# Side-chain replacements in a minibinder against an EthD domain-containing protein

The target was an EthD domain-containing protein from Auriculariales sp. MPI-PUGE-AT-0066.

Target sequence: MPHVAYFVYPNTPGARFDIEYYNTTHFQLLESHWKHLGLESWSVTSFAGDASAPYVAMGTIVWKDEQSAKIAMTPENGFDKILGDIPNYTDIKPIAFAGPQTARSA

Starting binder sequence: SNGLNILQLAVDFYFEMKELLDELDDEDIEEVYDEFDKERKKYDDIEELFEKVEKYIKKIIEKKKQ

Predicted structure:
Amino acid sequence: MPHVAYFVYPNTPGARFDIEYYNTTHFQLLESHWKHLGLESWSVTSFAGDASAPYVAMGTIVWKDEQSAKIAMTPENGFDKILGDIPNYTDIKPIAFAGPQTARSA
Amino acid sequence: SNGLNILQLAVDFYFEMKELLDELDDEDIEEVYDEFDKERKKYDDIEELFEKVEKYIKKIIEKKKQ
């Protein structure tokens, strides 16, 4: 069962969020560490067009199963480096959570 | 369960410790996260866990200054 992690960034008025860096450099770093560890896909969703949205952006990461996600998100597999890259695109502390993807369309 | 959310725990740890971690090189940061991973399995209290690992970080920093 695919396992999904979400990193959501609260909409903090005046806070910097460099979406171009996040879309490219940050997720290239992530792929360099995790592409061989059961990573299936990732996506970024921007909410910056809606000033009333509770979040400015969200990163979504999908692994083939829960065990793959747990292995990837360890210091041996670069999770410390990925977290340490956050100041390069934002000062916003993300809210992070994960769970099984119990349904999806074809 | 009422156990620790490991993903948010790692994020919380980074933001709590980031100024101390900025004083370390990559090698020491890996050691800190290895210690964090070991200690988080022993504690249910987040404050005790973070205090334990913070002391570990400060010892590394003090040793490097000698």

All structures and binding effects described here were computed, and none was measured.

Mutant 1. The starting design, as first parent, received V to M at position 11 and F to M at position 15. Both original residues, in helix 1, touched target K93 and P94, and F15 also reached I86 and I92. The pair was predicted to weaken binding and was dropped. Binder M11 spread over target F7, L83, P94 and A96, but M15 kept only I86 and K93. Losing the aromatic ring may have outweighed the added reach.

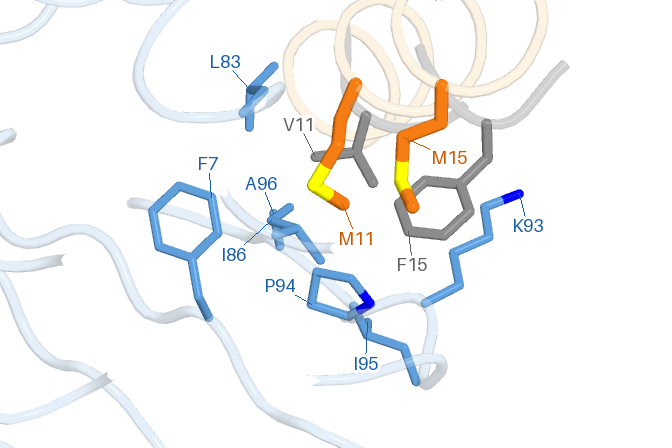
V to M at position 11 and F to M at position 15 near target F7, I86, K93 and P94, with old side chains gray, new ones orange and target residues blue. Throughout, dashed lines are the polar contacts of just the one model drawn; the discussion ignores those that don't recur across predictions.

Mutant 2. The replacements were D to E at position 12, F to W at position 15 and K to V at position 52. Binder D12 formed a salt bridge with target K93 beside the F15 site, while K52 in helix 3 had no stable target contact. This mutant came out ahead in the prediction and became the parent. E12 added packing to the salt bridge, and W15 kept the phenylalanine's partners while reaching target D91. The broader ring plausibly covered this loop better, although no replacement was tested alone.

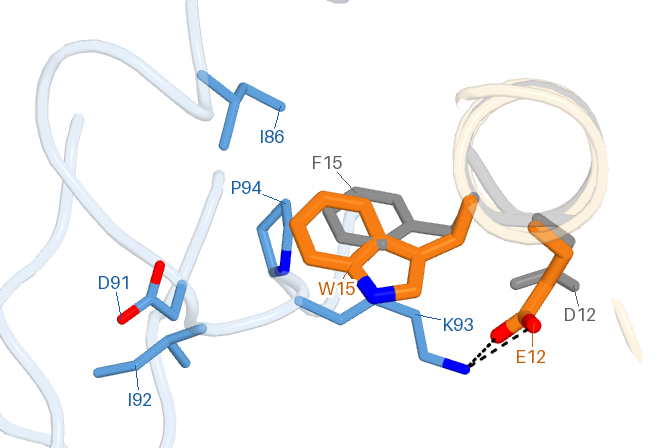
F to W at position 15 and D to E at position 12, with target I86 and D91 to P94.

Mutant 3. F to A at position 13 and K to A at position 55 shortened side chains in helices 1 and 3, neither in steady contact with the target. They were predicted to improve binding greatly, and the mutant became the parent. Neither alanine engaged the target, but binder K18, F36 and D37 gained contacts with target P87, D80 and K81, respectively. Binder Y14 left P87, and Y33 left P75 and D80. The helices may have settled differently, an indirect effect attributable to neither replacement alone.

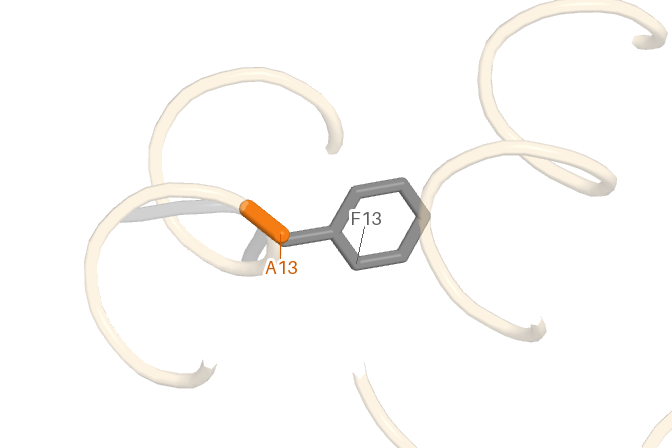
F to A at position 13, with no target residue near enough to draw.

Mutant 4. E to D at position 12 shortened the partner of target K93, and K to D at position 59 reversed a charge outside the interface. Predicted binding was essentially unchanged, so the parent stayed. D12 retained the salt bridge, and binder Q8 gained a hydrogen bond to the target P94 backbone. Either acid apparently suited the lysine.

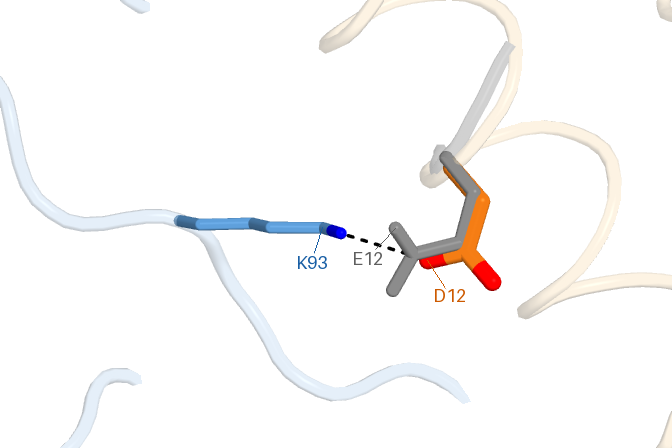
E to D at position 12, beside target K93.

Mutant 5. Y to I at position 14 accompanied R to K at position 40. Binder Y14 rested on target L83 and G84. R40, in helix 2, hydrogen-bonded to the target P75 backbone, touched P75 and K81, and paired with D80. The mutant came out far behind in the prediction. I14 lost G84, while K40 kept the salt bridge but lost the hydrogen bond and the packing against K81. Charge alone may not have replaced arginine's branched hydrogen-bonding group, though the missing ring could also have been responsible.

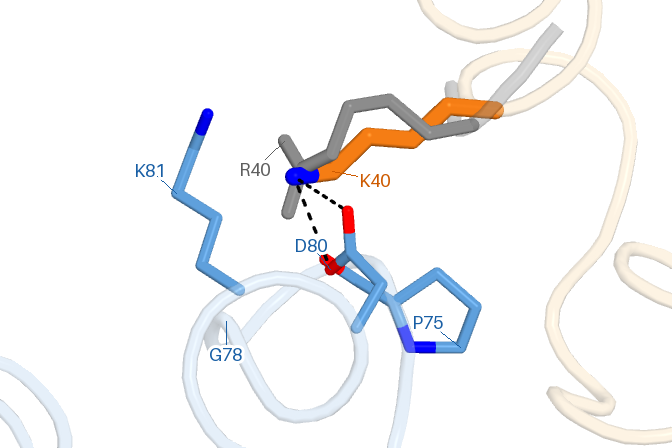
R to K at position 40, with target P75, G78, D80 and K81.

Mutant 6. D to E at position 28, in helix 2, and K to D at position 59, in helix 3, altered residues without lasting target contacts. The mutant came out about level in the prediction and was not kept. Neither new residue engaged the target, consistent with tolerant positions outside the interface.

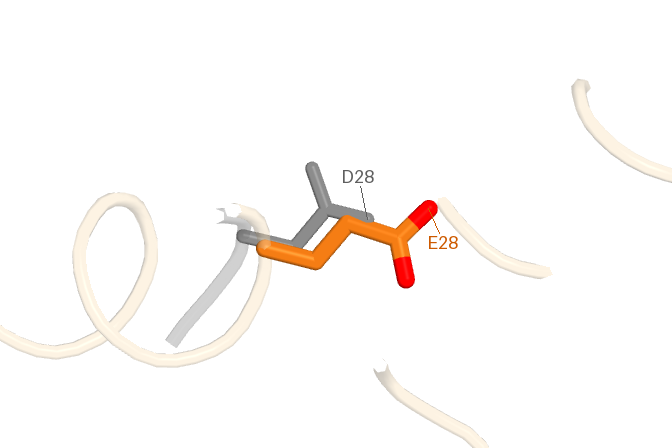
D to E at position 28, with no target residue within drawing range.

Mutant 7. This combined Q to A at position 8, E to I at position 12 and I to Y at position 46. Binder Q8 hydrogen-bonded to the target A96 backbone, E12 paired with target K93, and I46 in helix 3 touched target P75, F79 and D80. The set was predicted to impair binding severely. The binder could not be placed reliably, so its contacts were unknown. Removing two polar links while enlarging a packed side chain was a possible cause.

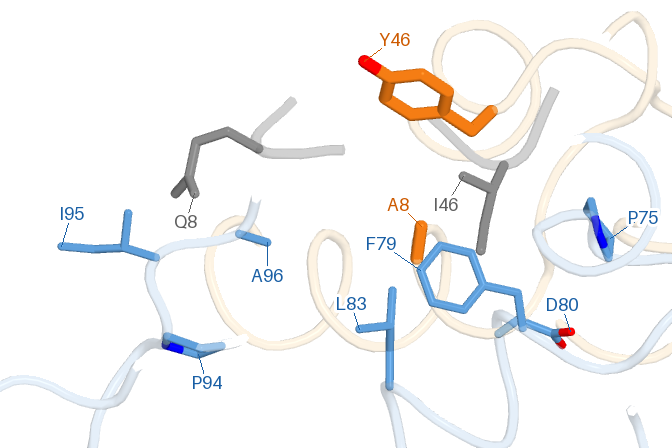
I to Y at position 46 and Q to A at position 8, overlaid on the parent's pose near target P75, F79, D80 and A96.

Mutant 8. Y to I at position 14 and R to K at position 40 were joined by I to E at position 46. The original residues all contacted the target stretch from P75 to G84. Binding was predicted to weaken sharply, and no dependable complex emerged. Glutamate near target F79 and D80 could have cost nonpolar packing and added repulsion, but the other two replacements had already fared badly without it.

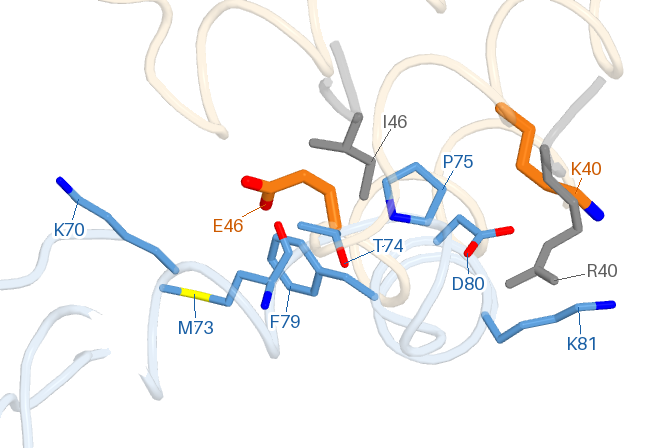
R to K at position 40 and I to E at position 46, overlaid on the parent's pose near target P75, F79, D80 and K81.

Mutant 9. The replacements were V to D at position 11, R to Q at position 40 and L to F at position 49. Binder V11 touched target P94, while R40 and L49 both met target P75 and D80. The prediction put this mutant far behind the parent and left its placement uncertain. A charge at a nonpolar contact, or loss of the salt bridge to D80, could have contributed.

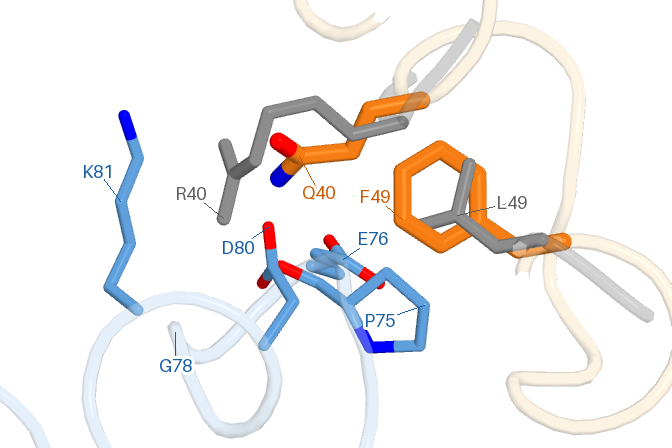
R to Q at position 40 and L to F at position 49, overlaid on the parent's pose near target P75, D80 and K81.

Mutant 10. Helix 1 received L to M at position 7, A to Y at position 10 and Y to L at position 14. Binder L7 lay against target F7, M73, F79, A96 and F97. A10 grazed target F79 and L83, and Y14 covered L83 and G84. Together they were predicted to weaken binding greatly. M7 traded F79 for target A5 and A98, Y10 met F79, L14 lost G84, and binder F50 lost L83. Moving bulk along the helix may have disturbed the fit around L83.

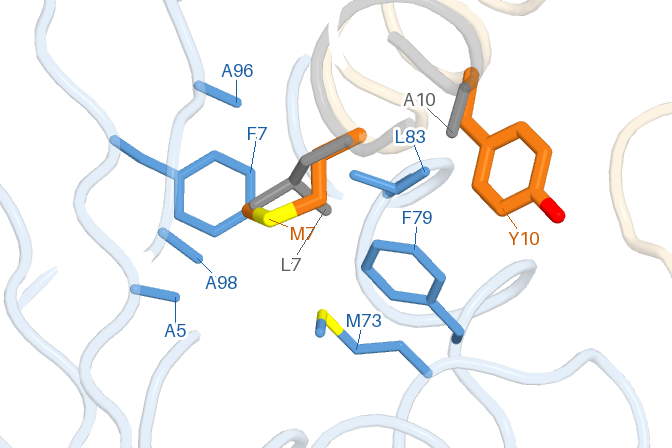
L to M at position 7 and A to Y at position 10, with target A5, F7, M73, F79 and A98.

Mutant 11. Y to F at position 14 removed a hydroxyl near target L83 and G84, and I to Y at position 46 enlarged the residue touching target P75, F79 and D80. The mutant came out far behind in the prediction. F14 kept both partners and Y46 gained hydrogen bonds to target T74, F79 and D80, but binder L49 and F50 lost D80. The tyrosine may have displaced its neighbors, although the missing hydroxyl could also have mattered.

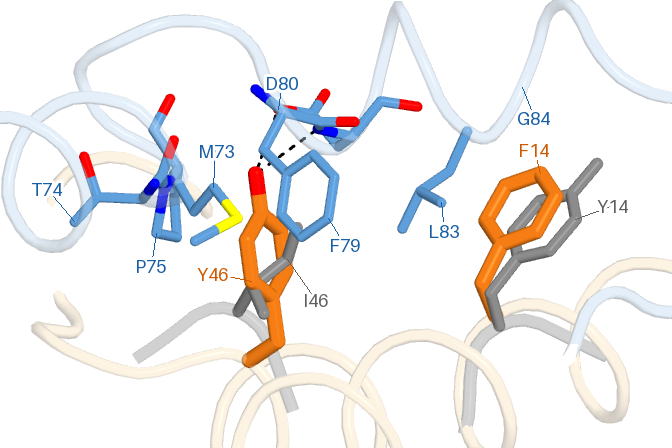
I to Y at position 46 and Y to F at position 14, with target T74, F79, D80, L83 and G84.

Mutant 12. This carried Y to L at position 14, K to W at position 18 and D to F at position 44. Binder Y14 touched target L83 and G84, K18 touched target P87, and the loop residue D44 sat near the like-charged target E76. The combination was predicted to impair binding. W18 kept P87 and F44 met target T74, but L14 lost G84 and binder W15 lost target D91. These losses perhaps outweighed any relief of repulsion.

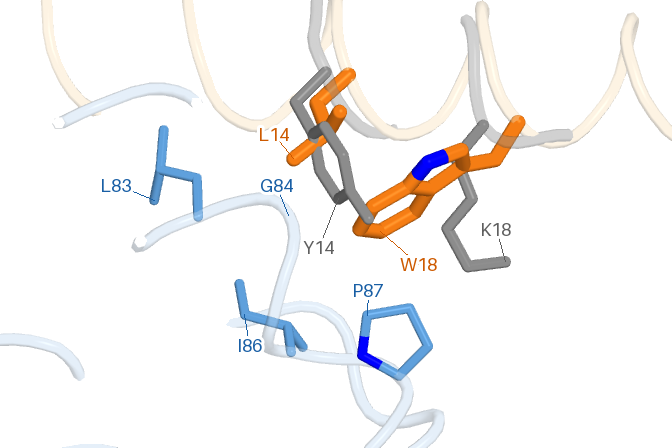
Y to L at position 14 and K to W at position 18, with target L83, G84, I86 and P87.

Mutant 13. Q to A at position 8, E to D at position 12 and W to Q at position 15 altered the residues contacting target I86, D91 to P94, and A96. They were predicted to weaken binding severely, and no trustworthy binding geometry was found. Since D12 had been tolerated, losing the tryptophan's broad surface or the hydrogen bond from Q8 was the likelier cause.

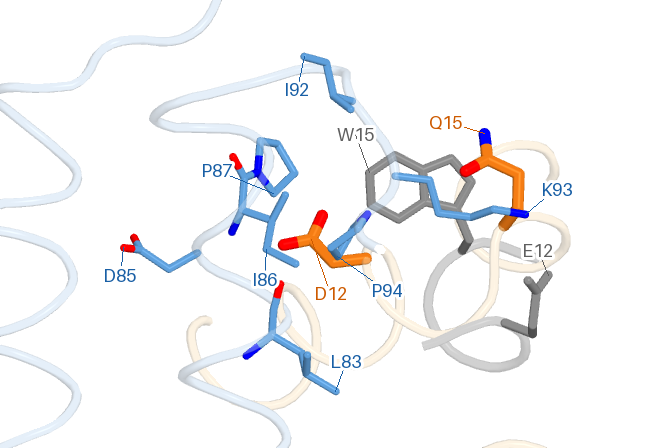
W to Q at position 15 and E to D at position 12, overlaid on the parent's pose near target I86, I92, K93 and P94.

Mutant 14. E to D at position 12, Y to F at position 14 and R to Y at position 40 changed partners of target K93, L83 and D80, respectively. In the prediction, the mutant fell far behind. D12 kept its salt bridge and F14 added target P87, but Y40 only brushed P75 and D80, and binder D37 lost its salt bridge to target K81. Loss of the arginine's polar interactions seemed the likeliest explanation, though it was not isolated.

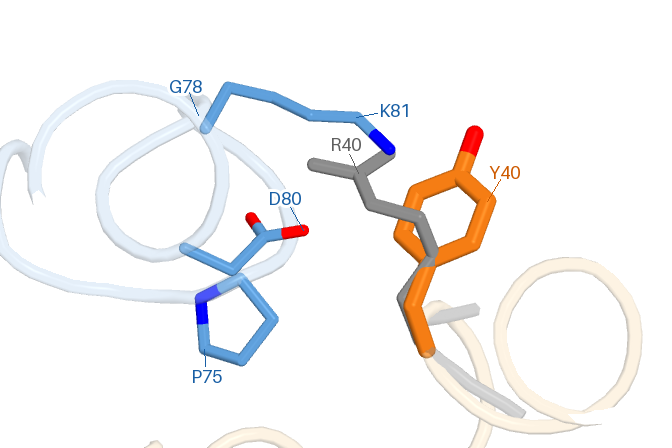
R to Y at position 40, with target P75, G78, D80 and K81.

Mutant 15. The replacements were E to N at position 12, K to L at position 18 and F to Y at position 50. Binder E12 and K18 contacted target K93 and P87, respectively, and F50 in helix 3 touched target D80 and L83. Predicted binding stayed about the same, and the parent was retained. N12 hydrogen-bonded to K93, L18 grazed P87, and Y50 kept only L83. A neutral hydrogen bond apparently could stand in for the salt bridge.

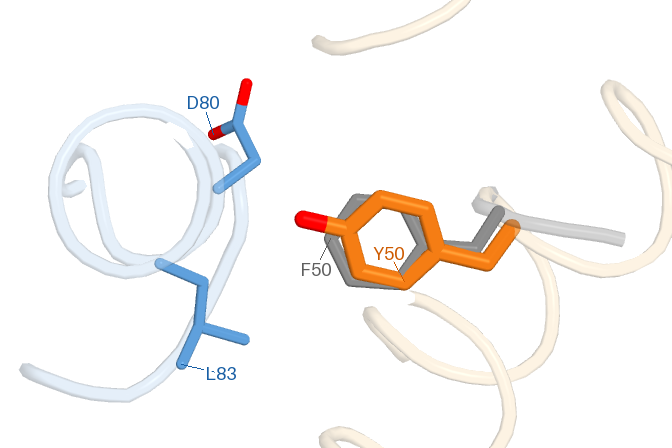
F to Y at position 50, with target D80 and L83.

Mutant 16. This combined L to F at position 4, L to K at position 7 and Y to F at position 43. Binder L7 occupied the nonpolar patch around target F7 and F79. In the binder's loops, L4 had no regular target partner and Y43 skimmed target P75. The mutant came out behind in the prediction. Contacts at both loop positions were unchanged, whereas K7 lost target F7, F79 and F97 and gained A98. A charged side chain probably suited this patch poorly.

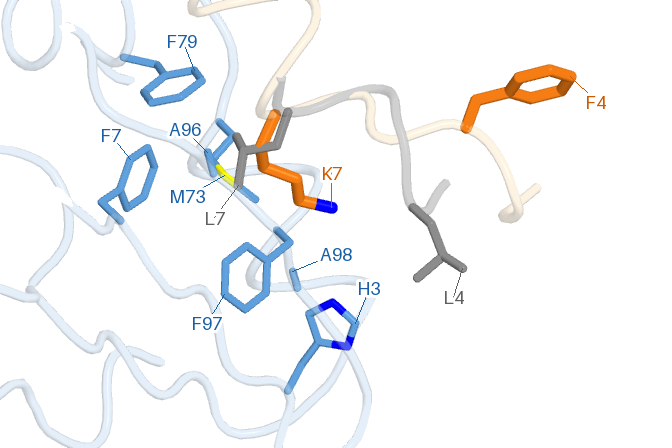
L to K at position 7 and L to F at position 4, with target F7, M73, F79, A96 and F97.

The best design was mutant 3, which came out far ahead of the start in the prediction. It carried D to E at position 12, F to A at position 13, F to W at position 15, K to V at position 52 and K to A at position 55.

Final binder sequence: SNGLNILQLAVEAYWEMKELLDELDDEDIEEVYDEFDKERKKYDDIEELFEVVEAYIKKIIEKKKQ

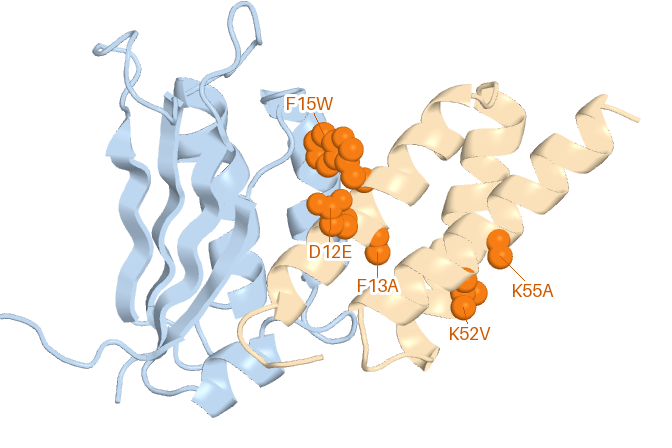
The final complex, with the target pale blue, the binder pale orange and side chains differing from the start as orange spheres.

Because replacements came in groups, preferences at single positions remained inferences. On binder helix 1, the predictions favored leucine at 7 against the target's aromatic patch, glutamine at 8 for the A96 backbone and a compact nonpolar residue at 11 against P94. They also favored tyrosine at 14 over L83 and G84, and tryptophan at 15 across I86 and the loop from D91 to P94. Position 12 accepted glutamate, aspartate or asparagine opposite target K93.

Around target P75 and D80, the predictions favored binder R40 for its salt bridge and backbone hydrogen bond, supported by nonpolar I46 and L49. Outside the interface, they favored the alanine pair at 13 and 55. They argued against charges at 7, 11 or 46, tyrosine at 46, replacing Y14 or R40, and removing the ring at 15.